# Fitting a nanobody to the copper chaperone PCu(A)C

The surface this nanobody covers is made of strands bearing small hydrophobic side chains and methionines, bordered by a loop with proline, glutamate, glycine, alanine and threonine. It belongs to the target, the copper chaperone PCu(A)C from an unclassified Hyphomicrobium.

Target sequence: MKQLLLAFTTLIAATGFVAAHQFEKSGLLVLHPWTRATPEGATVGAGYLTITNNGKETDRLTGGAFEGADHVEIHEMKMDGDKMTMRQLKDGIEIRPGATVKFNPGSYHLMLMGLKNPIAKGPNIKGSLTFEKAGSVDIDYKVEDIGAMDSSDAGMGEMKMDDSKMMHDHMQ

Starting nanobody: EVQLQASGGGLVQAGGSLRLSCAASRSFYIIYLWGWYRQAPGKQRELVASIQLDGTTLYPDSVKGRFAISRDNAENTVYLQMNSLKPEDTAVYYCNTYGPGLGTFWGQGTQVTVSS

Here is the predicted structure of the unmutated complex.
């Protein structure tokens, strides 16, 4: 005797929804970690993300890891007079309860030091963030196109710039 | 914004030499990597040379020993010395910069034509 009930169970299992690209530990919420593909010959990269402290205690980002890099440093770009400078924040970044810290081009970034291979478009790349109190938080980085200024995961509406910028700059 | 201006292209006979240069319009950040690329009609863009901040260079086999990249950090300028030119070196040549904090910027191309 053939059973007709199996067809209903398989249809329900196909309902999905897009999970947010985020990571949480001890009240720290890490949103949309991303990196940029790098040109041939590059040995350094950049990581970007947003951290919100929904916990009750102040914490401090002190470092992290990125698969394929020797180590990760925390850097800040800022204006010094009429020049843009970049410096390492050796003491990391303090994140008070309720505070949000955004890493984006031209401001804070994670410096991905000693890349064994150039960063290429493909699967997300594993990494971690190290916090003084929360400890290590495992994350992964979405790889955006070489000209990206923002993450496609964030839903910000900014288009990837590398194709249009390259075409504009090189079609003269 | 960083603007890159490549120059030094032209027409040259096979066996000849050309020197390309590319200058960044402003020097308010560190350029970790300079690159020279070329694109011939109907072909994909290819790396010709790159030079890191520490002077480390990379060349594909097709130009190794004939081309030399150098950089002048004080002038925010990169150079490509091209010797023993061949007709297959005919292409539009492009420069770019890379820094992890701001990403990649491309210059306008300069035409190099090598006649037999």

All structures and outcomes here are computed predictions, with no binding measurements behind them. Residues are numbered sequentially along each chain, not by an antibody scheme. Every replacement is made in the nanobody, on the current lead, meaning the best design so far.

## F105E

Problem: How does glutamate compare with phenylalanine at this CDR3 position?

Solution: F105E comes out behind in the prediction, and the starting design remains the current lead. Neither side chain holds a lasting contact with the target, so the contacts do not explain the loss.

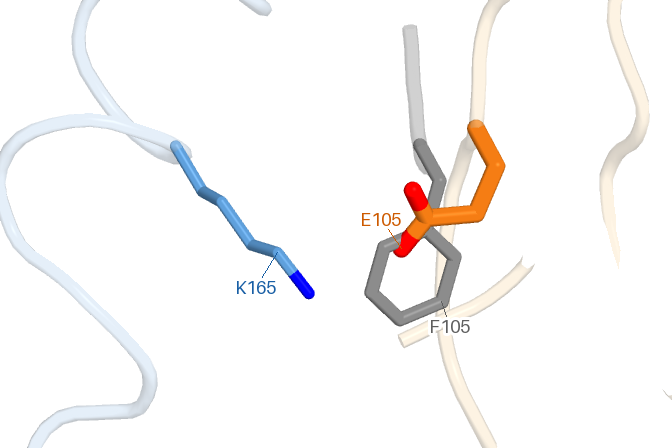
F105E near target K165, with the old side chain gray, the new one orange and the target residue blue. Dashes in these pictures mark polar contacts in a single prediction; some don't hold up in repeat predictions, and the text doesn't count them.

## L102W

Problem: What happens when a CDR3 leucine becomes tryptophan?

Solution: The prediction puts L102W about level, and leucine stays. Leucine rests against target M77, whereas tryptophan only grazes target R36 and M149 in a shifted pose. The larger ring apparently finds no snug place to settle.

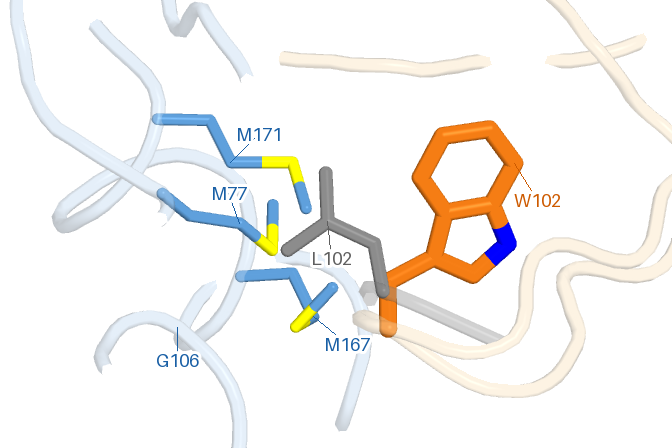
L102W with target M77, G106, M167 and M171.

## Y32S, S50N, Y98F and F105L

Problem: How does a variant fare with these replacements across all three CDRs?

Solution: It comes out far behind in the prediction and is dropped. Before the change, binder Y32 lies against target V44, M86 and M111, while binder Y98 covers target T38, P39, A42 and V44 and hydrogen-bonds to the V44 backbone. Binder S50 and F105 make little contact.

The variant cannot be placed reliably on the target. Losing the ring at 32 or the hydroxyl at 98 could be responsible, but neither change is isolated.

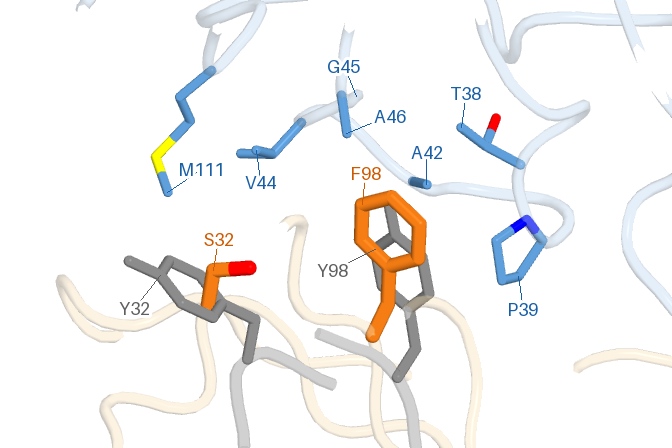
Y98F and Y32S with target T38, P39, A42, V44 and M111.

## P100L

Problem: What follows from exchanging the CDR3 proline for leucine?

Solution: P100L falls far behind in the prediction, so proline is kept. Binder P100 fits against target V44, G45, A46 and M111, and its backbone hydrogen-bonds to target R36 and Y48. With leucine, no dependable binding arrangement emerges. Both residues are nonpolar, which suggests that proline's compact shape and restraint of the backbone are what suit this spot.

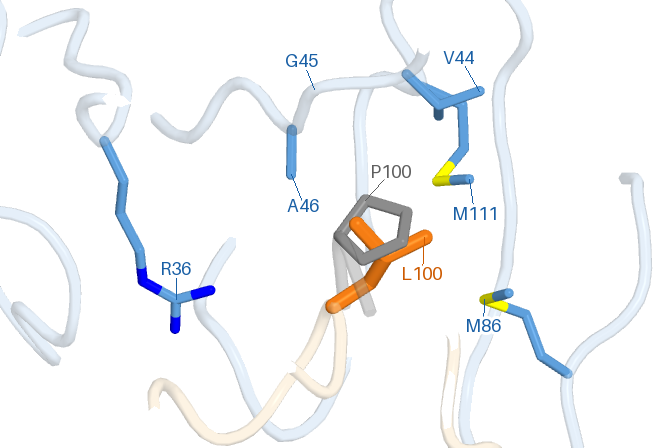
P100L with target R36, V44, G45, A46 and M111.

## G99S

Problem: What does serine do in place of the neighboring glycine?

Solution: G99S comes out ahead in the prediction and becomes the current lead. Glycine brushes target R36, and serine has no persistent partner on the target, although binder Y29 now meets target M84. Serine may steady CDR3 by limiting its flexibility, but its own contacts offer no explanation.

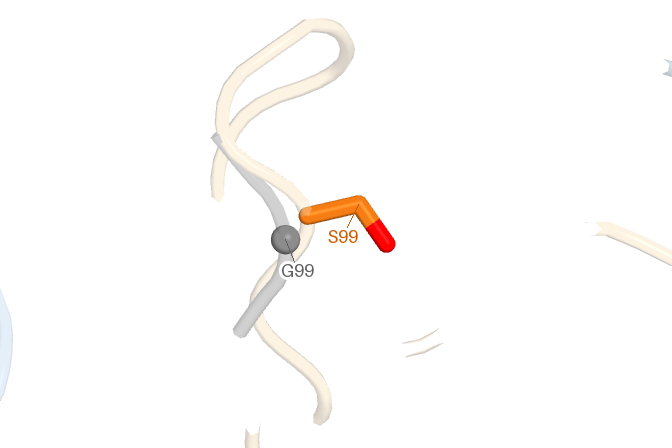
G99S, with no target residue close enough to draw.

## Y29N

Problem: How does asparagine compare with this CDR1 tyrosine?

Solution: Y29N is roughly even in the prediction and is not adopted. Tyrosine's packing against target M84 gives way to light contact with M84 and T85. Meanwhile, binder S27 gains a backbone hydrogen bond with target M84, and binder I30 reaches target M86, perhaps offsetting the loss.

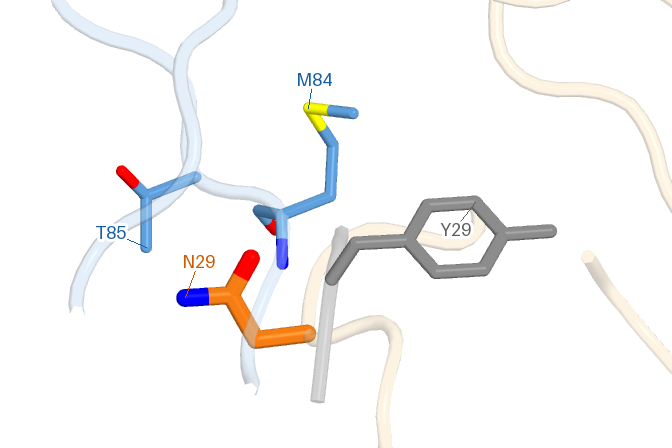
Y29N beside target M84 and T85.

## F28R, L33F, S50Y and G101N

Problem: What is the combined effect of these replacements in the three CDRs?

Solution: The prediction leaves this variant far behind, and it is discarded. In the current lead, F28 contacts target K83, L33 covers target P39, G41 and A42, and S50 skims target E40 and G41. Binder G101 shares a backbone hydrogen bond with target G106.

The variant's placement is uncertain. Larger side chains at 33, 50 and 101 may crowd the interface, though no single replacement can be blamed.

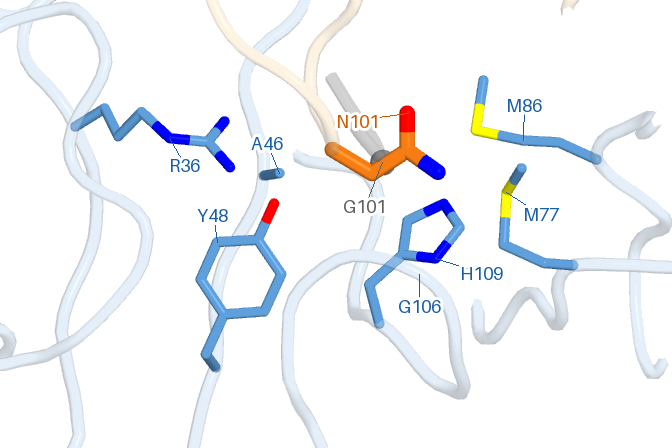
G101N with target R36, Y48, M77, G106 and H109.

## Y29S, L58N, S99V and T104S

Problem: Where do three small polar side chains and a valine leave the design?

Solution: Together they come out about level in the prediction, and none is carried forward. The pose moves, and binder S29 hydrogen-bonds to the target backbone at M84 and M86 while lying against T85. Binder S27 also bonds to target M84, and binder V99 gains contact with target M77.

In exchange, binder position 58 loses target E40, and position 104 retains only faint contact with target P39 and I146. The gains and losses plausibly cancel.

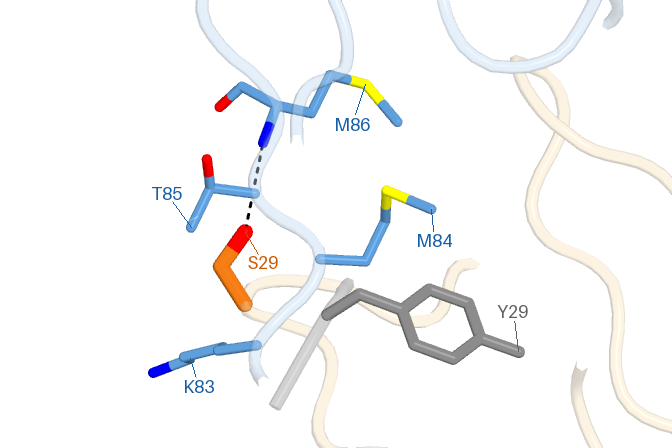
Y29S with target K83, M84, T85 and M86, the old binder laid onto the new pose.

## R26I, Y32N, P100L and G101A

Problem: How does the design respond to these paired changes in CDR1 and CDR3?

Solution: The variant lands far behind in the prediction and is set aside. It has no trustworthy pose. Binder R26 only brushes target M79 and M84 in the current lead, but Y32, P100 and G101 supply packing around target V44 and M111 and hydrogen bonds to target R36, Y48 and G106. P100L alone causes a large setback in the starting design and may suffice here.

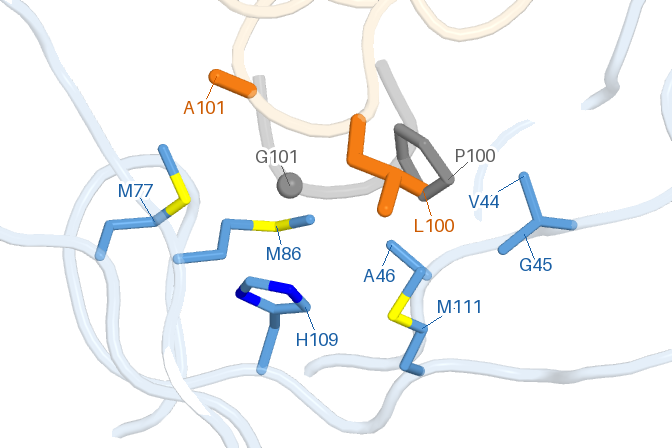
P100L and G101A with target V44, G45, M77, M86 and M111.

## Q52E

Problem: What does a negative charge do at this CDR2 position?

Solution: Q52E leaves the prediction about unchanged, so the current lead stands. Glutamate keeps the hydrogen bond to target T43 and adds packing against it. Both side chains can accept a hydrogen bond from threonine, which may explain the tie.

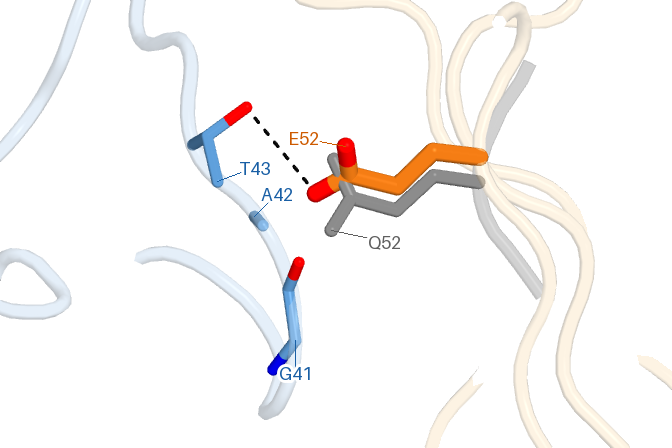
Q52E beside target G41, A42 and T43.

## Y98D

Problem: How does aspartate fare in place of the CDR3 tyrosine?

Solution: Y98D comes out far behind in the prediction, and tyrosine stays. Tyrosine spans target P39, A42 and V44 and bonds to the V44 backbone, whereas the variant finds no convincing fit. Aspartate is probably too short for those contacts, and its charge would be costly to bury against a nonpolar patch.

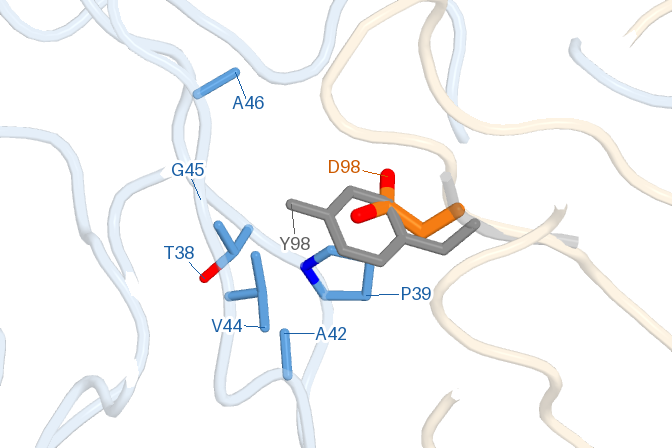
Y98D with target T38, P39, A42 and V44.

## S27Q, Y32F, L58M and Y98K

Problem: What results when both interface tyrosines change along with positions 27 and 58?

Solution: This combination ends far behind in the prediction and is not kept. In the current lead, both tyrosines meet target V44, L58 meets target E40, and S27 has no regular partner. The new contacts cannot be modelled with confidence. Y98K is a reasonable suspect because, like Y98D, it trades a ring for a charge, but the other replacements may contribute.

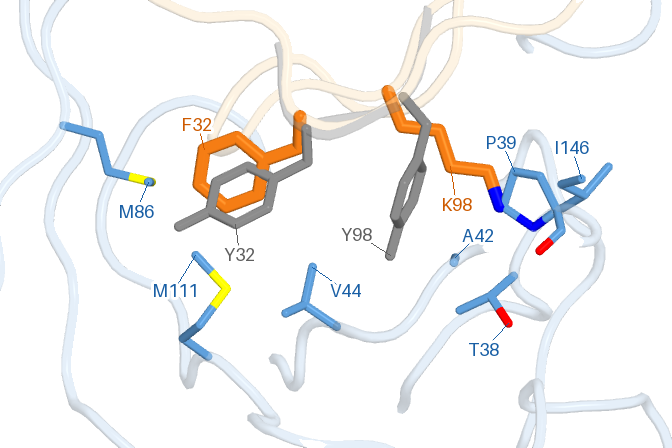
Y32F and Y98K, laid onto the earlier design's pose, with target P39, A42, V44, M86 and M111.

## S27E

Problem: What changes when this CDR1 serine becomes glutamate?

Solution: S27E roughly ties in the prediction, and serine is retained. Neither residue engages the target consistently, so the added charge probably remains in solvent.

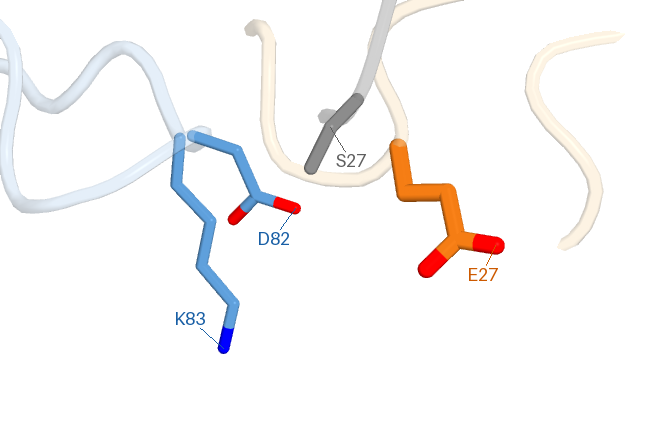
S27E near target D82 and K83.

## F28S, Y29N, Q52E and T104V

Problem: How do Y29N and Q52E behave alongside F28S and T104V?

Solution: The prediction puts this variant ahead, and all four replacements enter the current lead. Binder F28 and Y29 give up packing against target K83 and M84, and their smaller successors touch that strand only lightly. Binder I30 now nestles against target M77, M84 and M86, perhaps because removing the rings makes room.

Binder E52 keeps its bond to target T43, adding packing and a bond to that residue's backbone. Binder V104 meets target P39 and I146 as threonine does, and its wholly nonpolar side chain may suit them better. Y29N and Q52E are each neutral alone, so the gain may come from the other replacements or from the combination.

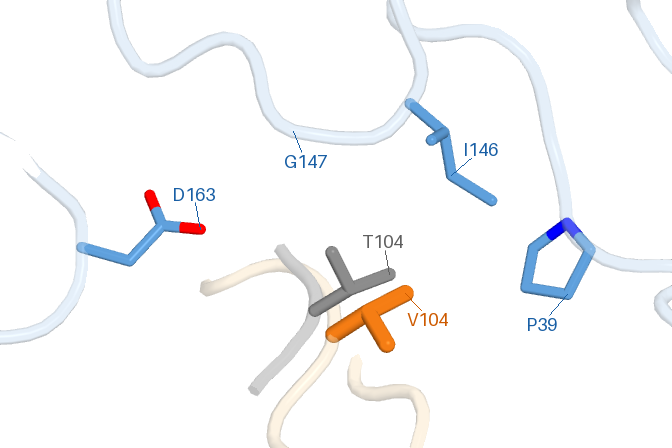
T104V with target P39, I146, G147 and D163.

## L53K

Problem: What is the effect of lysine in place of this CDR2 leucine?

Solution: L53K moves ahead in the prediction and is carried forward. Neither side chain has a stable target contact. Elsewhere, binder R26 gains a backbone hydrogen bond with target M84, and binder L102 settles against the same methionine. Lysine may suit an exposed position better, but its link to those gains is unclear.

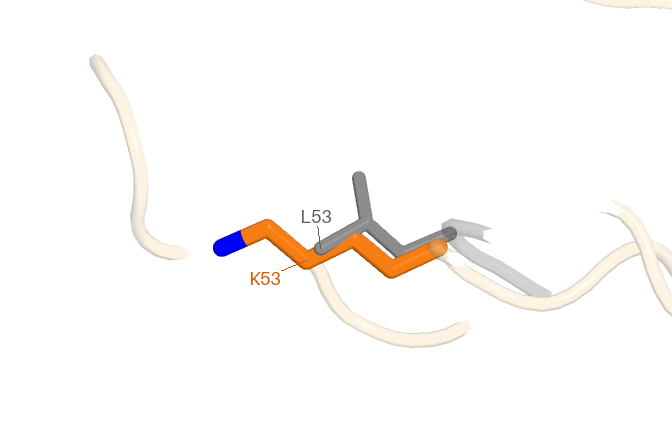
L53K, with no target residue near enough to show.

## G101H

Problem: How does histidine compare with the glycine following binder P100?

Solution: With G101H the design drops far behind in the prediction, so glycine stays. Glycine's backbone bonds to target Y48 and G106. Histidine instead makes a backbone bond to target R36 and presses against target M77 and M86, while binder P100 gains target A46.

Binder R26, S28 and N29 lose their hydrogen bonds to the target backbone at M84 and M86. The added ring appears to win local packing at the expense of bonds in both loops.

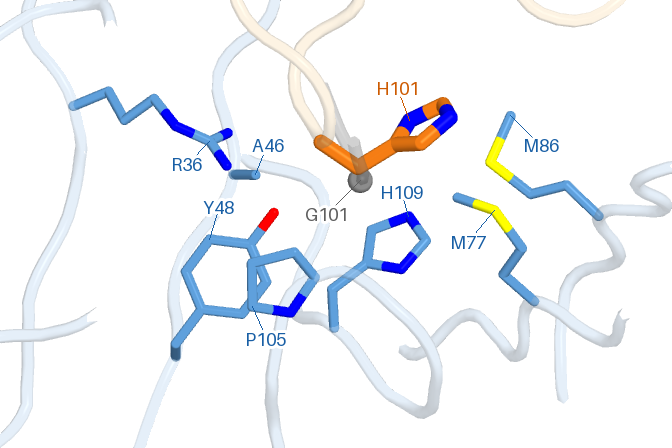
G101H with target R36, Y48, M77, M86 and H109.

## The resulting design

The best design carries F28S, Y29N, Q52E, L53K, G99S and T104V. It comes out far ahead of the start in the prediction, with a confidently modelled interface.

Final sequence: EVQLQASGGGLVQAGGSLRLSCAASRSSNIIYLWGWYRQAPGKQRELVASIEKDGTTLYPDSVKGRFAISRDNAENTVYLQMNSLKPEDTAVYYCNTYSPGLGVFWGQGTQVTVSS

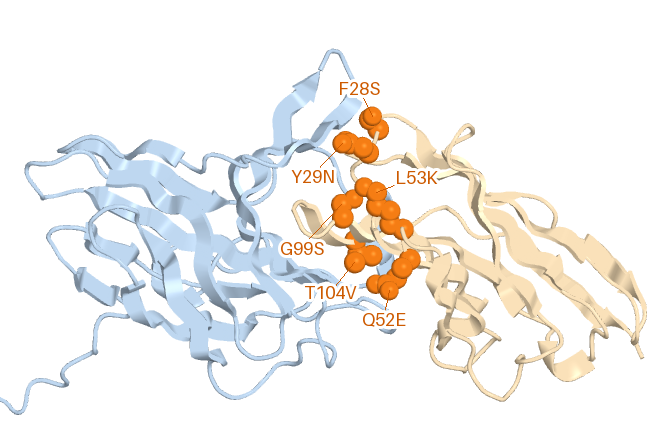
The whole final complex, with the target pale blue, the binder pale orange and side chains that differ from the start as orange spheres.

## What this target wants from a binder

The predictions favor a CDR3 with tyrosine at 98 over target P39, A42 and V44, proline at 100 against target V44, G45 and M111, and glycine at 101 for close backbone bonding. Aromatic Y32 and aliphatic L33 extend the binder's packing, although neither is changed alone.

Around this core, the favored design has small polar residues at 28 and 29, CDR1 hydrogen bonds to the target backbone at M84 and M86, and a hydrophobic I30 among the target's methionines. It also places a hydrogen-bond acceptor at 52 beside target T43 and valine at 104 beside target P39 and I146. Binder S99 and K53 help without sustained target contact.

The predictions argue against a charged substitute for the ring at 98, leucine at 100, bulk at 101 and glutamate at 105.